# Side-chain swaps in a minibinder against a bacterial membrane protein

The target was a bacterial integral membrane protein, of which the sequence given here may be a single domain. The binder was a helical miniprotein of 68 residues.

Target sequence: MKELRLFLDYKCYPVWVYNDAGILKENDLPDELKQDEYLDEKLTCLQDEYDKLFIDTEIEFRYEAFKDEKEKEEFLHEFIEVQKYLKETLGKEYNIVNKILV

Starting binder: GLEALKRLLERAKEAASQFDGLTDREKRQLEPFSEFLGSLAARFMSPPKEAAIQLLFEKIIRKAEAAQ

Much of the site lay in the target's loops and strands. It included a stretch from F7 to W16, another from L24 to K34 and a third from D56 to F61, together with a helical face bearing D40, T44 and Q47. Aromatic and acidic side chains were both plentiful.

Every structure and binding effect described here was computed, not measured. Each design was made from, and ranked against, the best one so far, called the parent. Swaps always refer to the binder, and target residues are identified as such.

1. R25Q and F36W, both in helix 2, were strongly disfavored by the calculation. In the parent, R25 formed salt bridges with target D28 and D40, while F36 lay against target Y10. The design could not be placed reliably on the target. Lost charge, the larger indole ring or their combination might have been responsible, and the starting binder remained the parent.

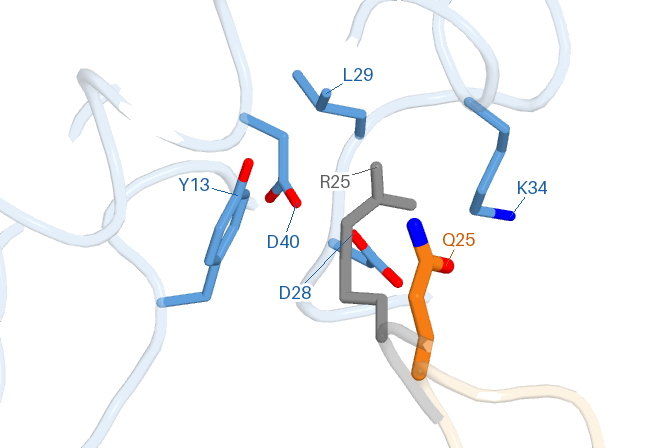
R25Q is shown near target Y13, D28, K34 and D40, with the old side chain gray, the new one orange and target residues blue. These views use one predicted model apiece and draw its polar contacts as dashes; the discussion ignores those that don't recur across predictions.

2. F36Y alone left predicted stability about the same. Tyrosine rested on target Y10 as phenylalanine had, suggesting that there was room for the hydroxyl but little use for it. The swap was not kept.

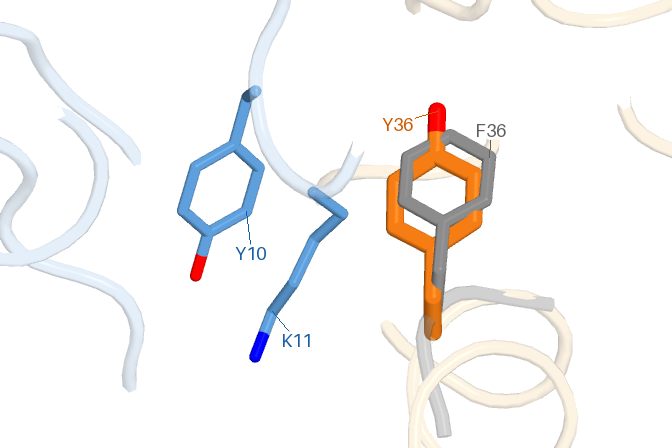
F36Y is shown beside target Y10 and K11.

3. A41I in helix 3 and K49Y in helix 4 were together predicted to destabilize the complex. A41 had fitted against target Y10 and F61, while K49 had touched target D9 and C12 and hydrogen-bonded to the Y10 backbone. Both replacements were bulkier and might have crowded this loop, but no dependable model of the complex emerged to show it. The parent was retained.

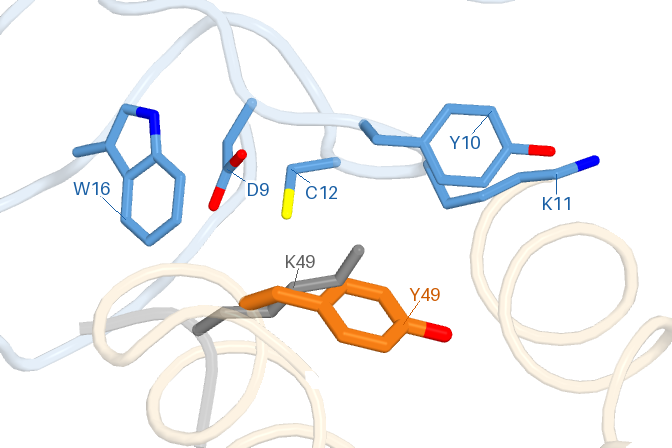
K49Y appears with target D9, Y10, K11, C12 and W16.

4. K59R, in helix 4, was neither favored nor disfavored by the calculation. Arginine preserved both the positive charge and the salt bridge to target E26, which probably explains the similar result. Lysine stayed in the parent.

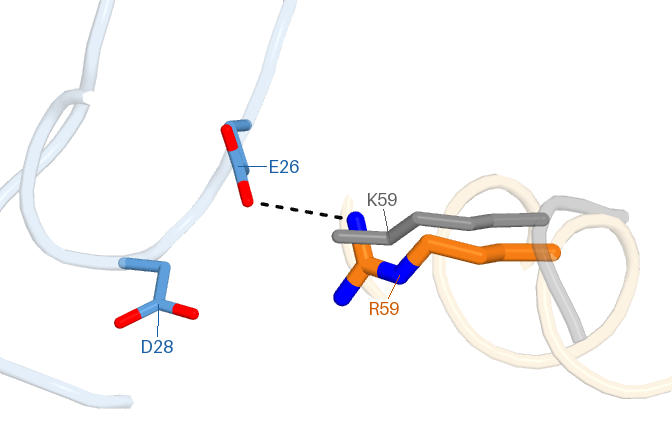
K59R is drawn with target E26 and D28.

5. A51G and L55M, both in helix 4, were predicted to destabilize the complex greatly. A51 had grazed target L24, and L55 had packed against target L24 and K25. The new design had no well-defined position on the target. Glycine can weaken a helix, and methionine is more flexible than leucine, so either could have loosened this patch. Neither was carried forward.

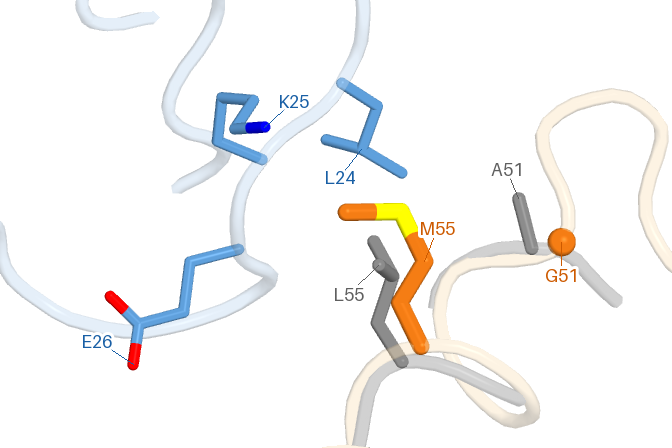
L55M and A51G are overlaid on the parent's pose beside target L24, K25 and E26.

6. Pairing F36M with L55T gave a design that the calculation disfavored. M36 made no consistent contact where phenylalanine had met target Y10, and the shorter, more polar T55 only brushed target L24 and K25. Thinner packing at either patch could account for the result, and the parent was unchanged.

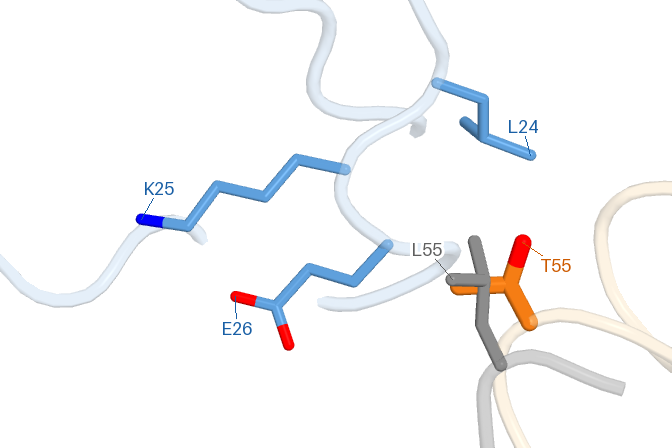
L55T is shown next to target L24, K25 and E26.

7. L40P in helix 3 and K49Q in helix 4 were strongly favored by the calculation. P40 touched target E58, whereas leucine had covered target I59, E60 and F61. Q49 kept lysine's contacts with target D9 and C12 and its hydrogen bond to the Y10 backbone, now with a shorter, neutral side chain. Helix 2 also engaged further: R28 and Q29 hydrogen-bonded to target T44 and Q47, respectively, and F33 met target K11. The binder may have seated better as a whole, although neither swap could be credited alone. This design became the parent.

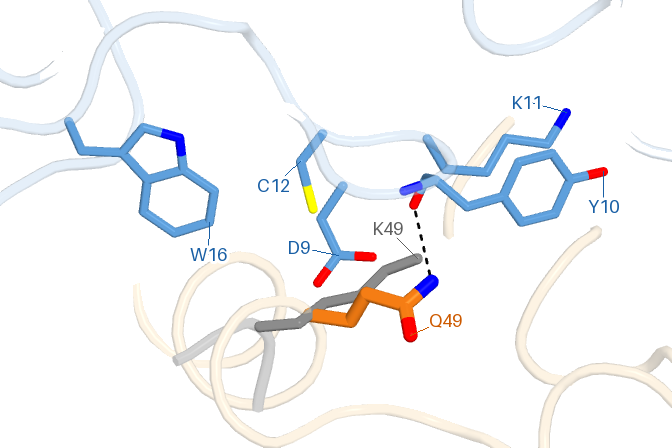
K49Q is shown among target D9, Y10, K11, C12 and W16.

8. Q49R by itself was predicted to destabilize the complex severely. Arginine lay against target Y10, K11 and C12 but lacked glutamine's hydrogen bond to the Y10 backbone. In helix 2, Q29 lost its hydrogen bonds to target K11 and Q47, and F33 parted from target K11. The long, charged side chain apparently fitted the loop poorly and disturbed neighboring contacts. Q49 was retained.

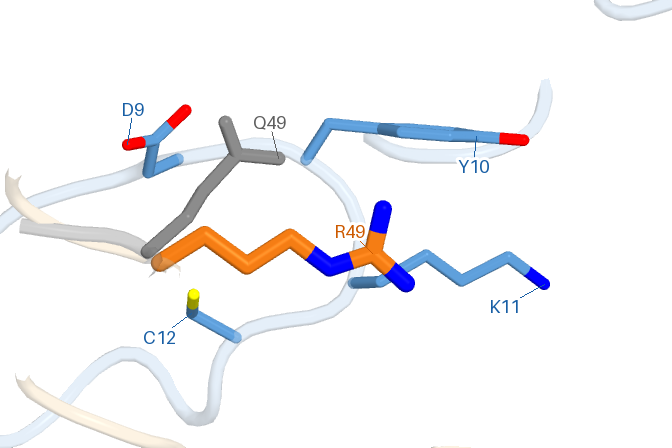
Q49R is drawn against target D9, Y10, K11 and C12.

9. F44R in helix 3, combined with Q49K, was heavily disfavored by the calculation. F44 had packed against target F61, but R44 found no steady partner. K49 kept the backbone hydrogen bond to target Y10 and added a salt bridge to target D9, which was not enough to rescue the design. The cost could have come from placing a charge at a nonpolar contact, from giving up glutamine, or from both. The parent stood.

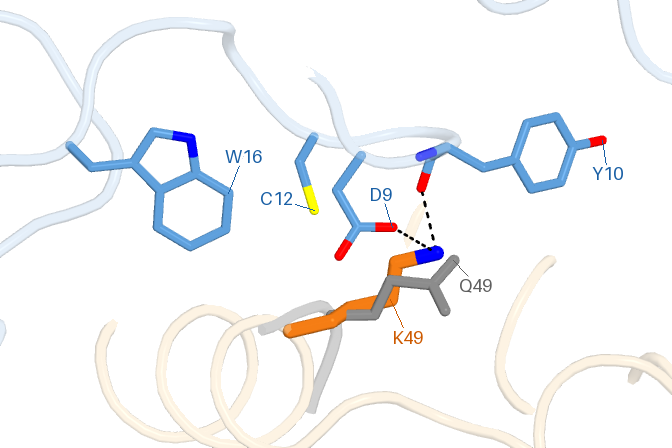
Q49K appears beside target D9, Y10, C12 and W16.

10. L30F in helix 2 and P40L in helix 3 were predicted to stabilize the complex. Restoring leucine exchanged a contact with target E58 for packing on target I59 and E60. Position 30 had no consistent target contact before or after, so any contribution it made was presumably indirect. The design became the parent, and its result without proline suggested that K49Q had been the more important swap in design 7.

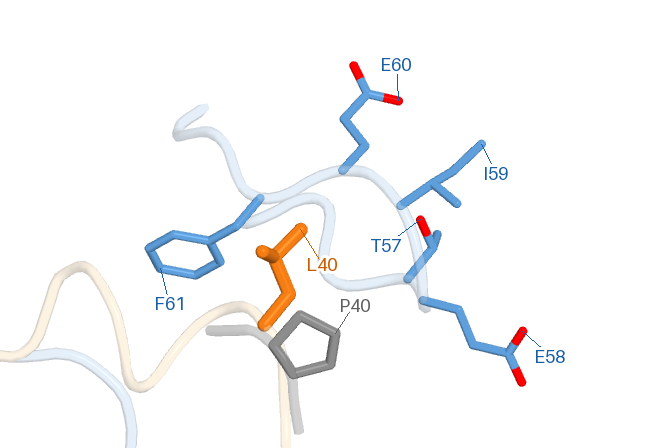
P40L is shown along target T57 through F61.

11. With L40K and, in helix 4, P48E, the design was disfavored by the calculation. K40 still touched target I59 but no longer target E60. E48 kept proline's contacts with target F7 and W16 while bringing a negative charge close to target D9. Reduced packing or repulsion might have contributed, but the pair did not establish either cause. Both swaps were dropped.

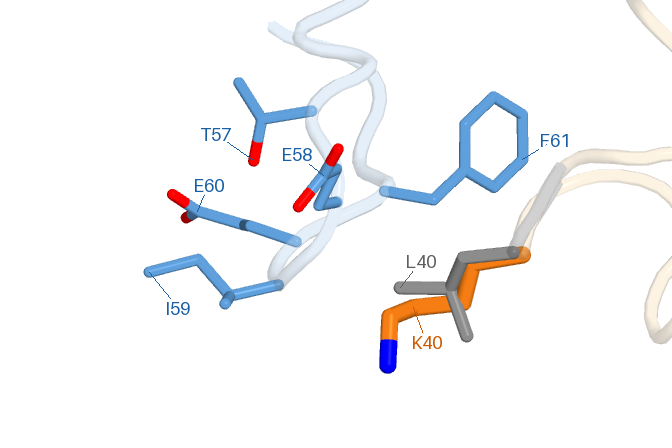
L40K is drawn with target T57 through F61.

12. Q49H was predicted to destabilize the complex. Histidine preserved the hydrogen bond to the target Y10 backbone and the contact with target C12, but lost target D9. Farther away, R25 lost its packing on target Y13 and D28. The hydrogen bond alone thus seemed insufficient, perhaps because a rigid ring adapted to the loop less well than glutamine. The parent kept Q49.

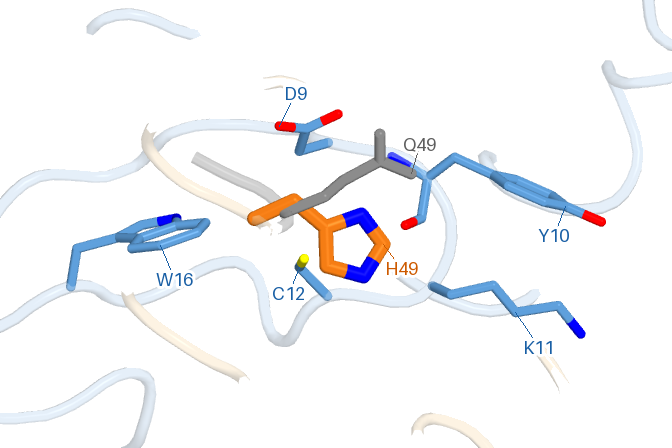
Q49H is shown with target D9, Y10, K11, C12 and W16.

13. P32I, in helix 2, was favored by the calculation. Proline had only skimmed target K11, whereas isoleucine packed against it, and R25 and R28 gained packing on target L29 and T44, respectively. Lysine's methylene groups can make a good partner for a nonpolar side chain, and replacing proline also restores a backbone NH to the helix. Either effect could have helped. This design became the parent.

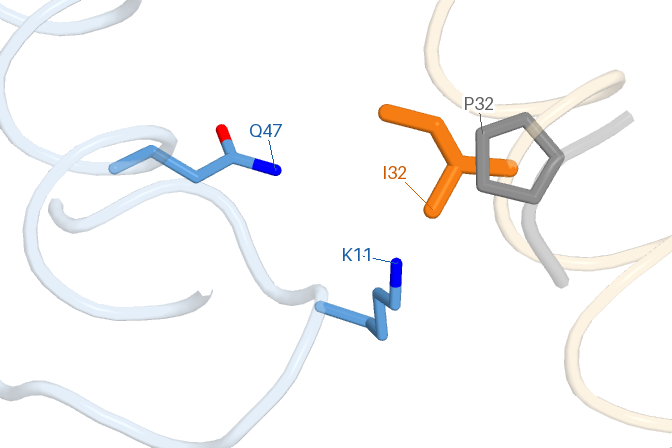
P32I appears near target K11 and Q47.

14. L40S and F44I made no appreciable difference to predicted stability. Serine replaced packing on target I59 and E60 with a hydrogen bond to the target T57 backbone, while isoleucine maintained the contact with target F61. The polar interaction may have offset the lost packing. The parent was kept.

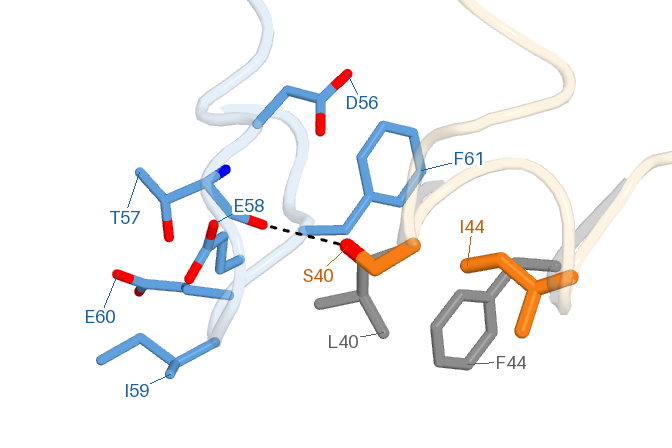
L40S and F44I are shown beside target D56 through F61.

15. F33Y, in helix 2, was essentially neutral in the calculation. Phenylalanine had touched target K11 and C12, and tyrosine retained only the first. The added hydroxyl brought no evident benefit, and the swap was not adopted.

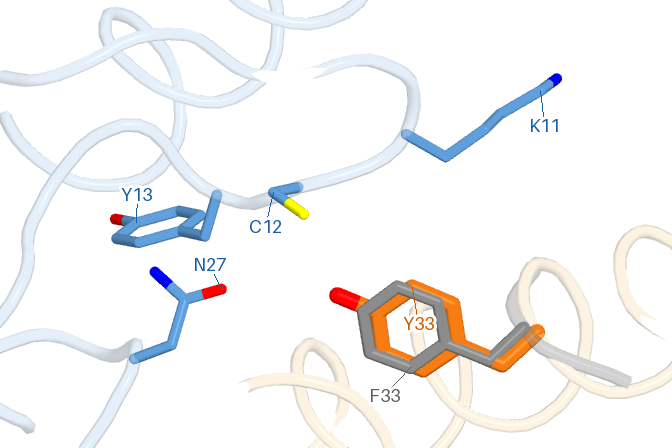
F33Y is drawn among target K11, C12, Y13 and N27.

16. F44A with P48I was predicted neither to stabilize nor to destabilize the complex. Even alanine reached target F61, and I48 added target D9 to proline's contacts with target F7 and W16. Unless the swaps offset each other, position 44 did not need a large ring. Neither entered the parent.

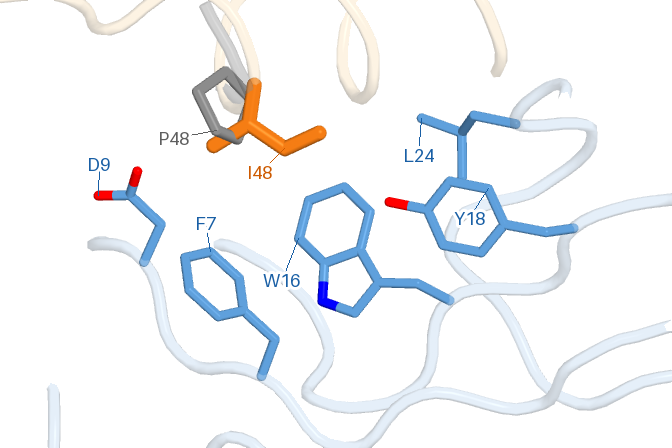
P48I is shown with target F7, D9, W16, Y18 and L24.

17. R25A left the predicted stability roughly unchanged. Arginine had formed salt bridges with target D28 and D40 and packed against target Y13 and L29, whereas alanine scarcely reached the two acids. The contacts did not explain this tolerance, although exposed salt bridges often contribute little because their charges are already well solvated. The result cast doubt on lost charge as the cause in design 1, though that had a different parent. R25 was retained.

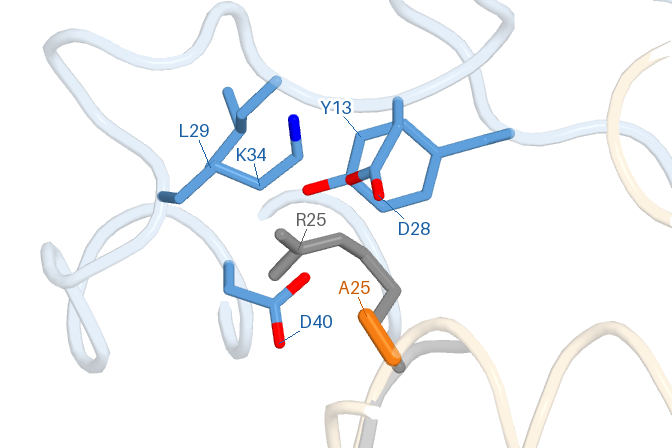
R25A appears with target Y13, D28, L29, K34 and D40.

18. For F33L, the calculation showed no clear preference. Like tyrosine, leucine held the contact with target K11 and gave up target C12, suggesting that neither that second contact nor an aromatic ring was essential. F33 stayed.

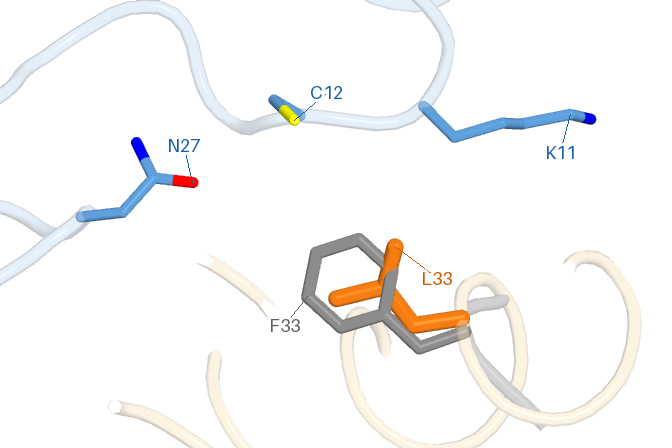
F33L is shown near target K11, C12 and N27.

19. Q18D in helix 1 and P48D in helix 4 had little effect on predicted stability. Position 18 made no lasting target contact in either form. D48 touched target F7 and W16, as proline had, and sat near the like charge of target D9. Tolerance of an acid here pointed toward L40K as the liability in design 11, although aspartate and glutamate differ in reach. The parent was unchanged.

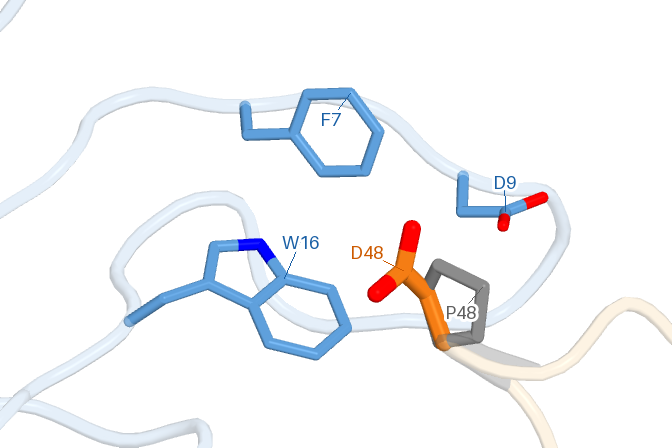
P48D is drawn beside target F7, D9 and W16.

Design 13 was the best of the series. It differed from the starting binder by L30F, P32I and K49Q, and was strongly favored over it by the calculation.

Final binder: GLEALKRLLERAKEAASQFDGLTDREKRQFEIFSEFLGSLAARFMSPPQEAAIQLLFEKIIRKAEAAQ

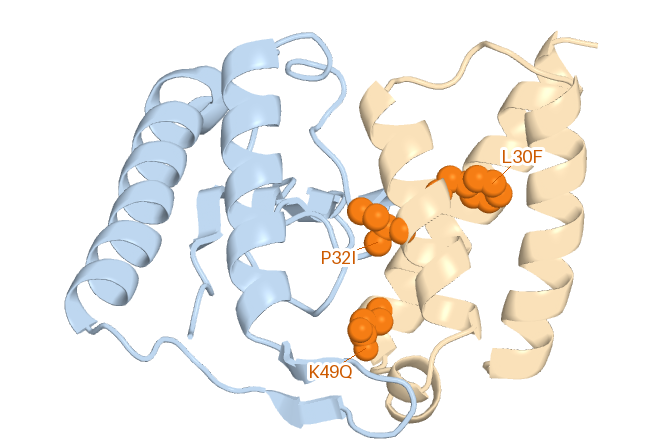
The whole final complex is shown with the target pale blue, the binder pale orange and the side chains that differ from the start as orange spheres.

The predictions favored a binder fitted closely around the target loop from D9 to C12. The clearest preference was for glutamine at binder position 49, hydrogen-bonded to the target Y10 backbone. Arginine and histidine were disfavored there as single swaps, and lysine and tyrosine in paired ones. Along helix 2, the predictions favored isoleucine over proline at 32, against target K11, and accepted phenylalanine, tyrosine or leucine at 33. Phenylalanine or tyrosine served at 36, against target Y10. F30 was favored only as part of a pair and had no steady target contact.

Around this center, the favored designs kept A41 and a nonpolar residue at 44 against target F61, and leucine at 55 against target L24 and K25. Position 40 accommodated leucine, proline or serine, position 48 accepted varied side chains, and the salt bridges of R25 appeared dispensable. On the weaker evidence of paired swaps, the predictions argued against positive charge at 40 or 44, added bulk at 41, tryptophan or methionine at 36, glycine at 51, and threonine or methionine at 55. Although the site was rich in acids, they favored well-fitted neutral side chains over added positive charge.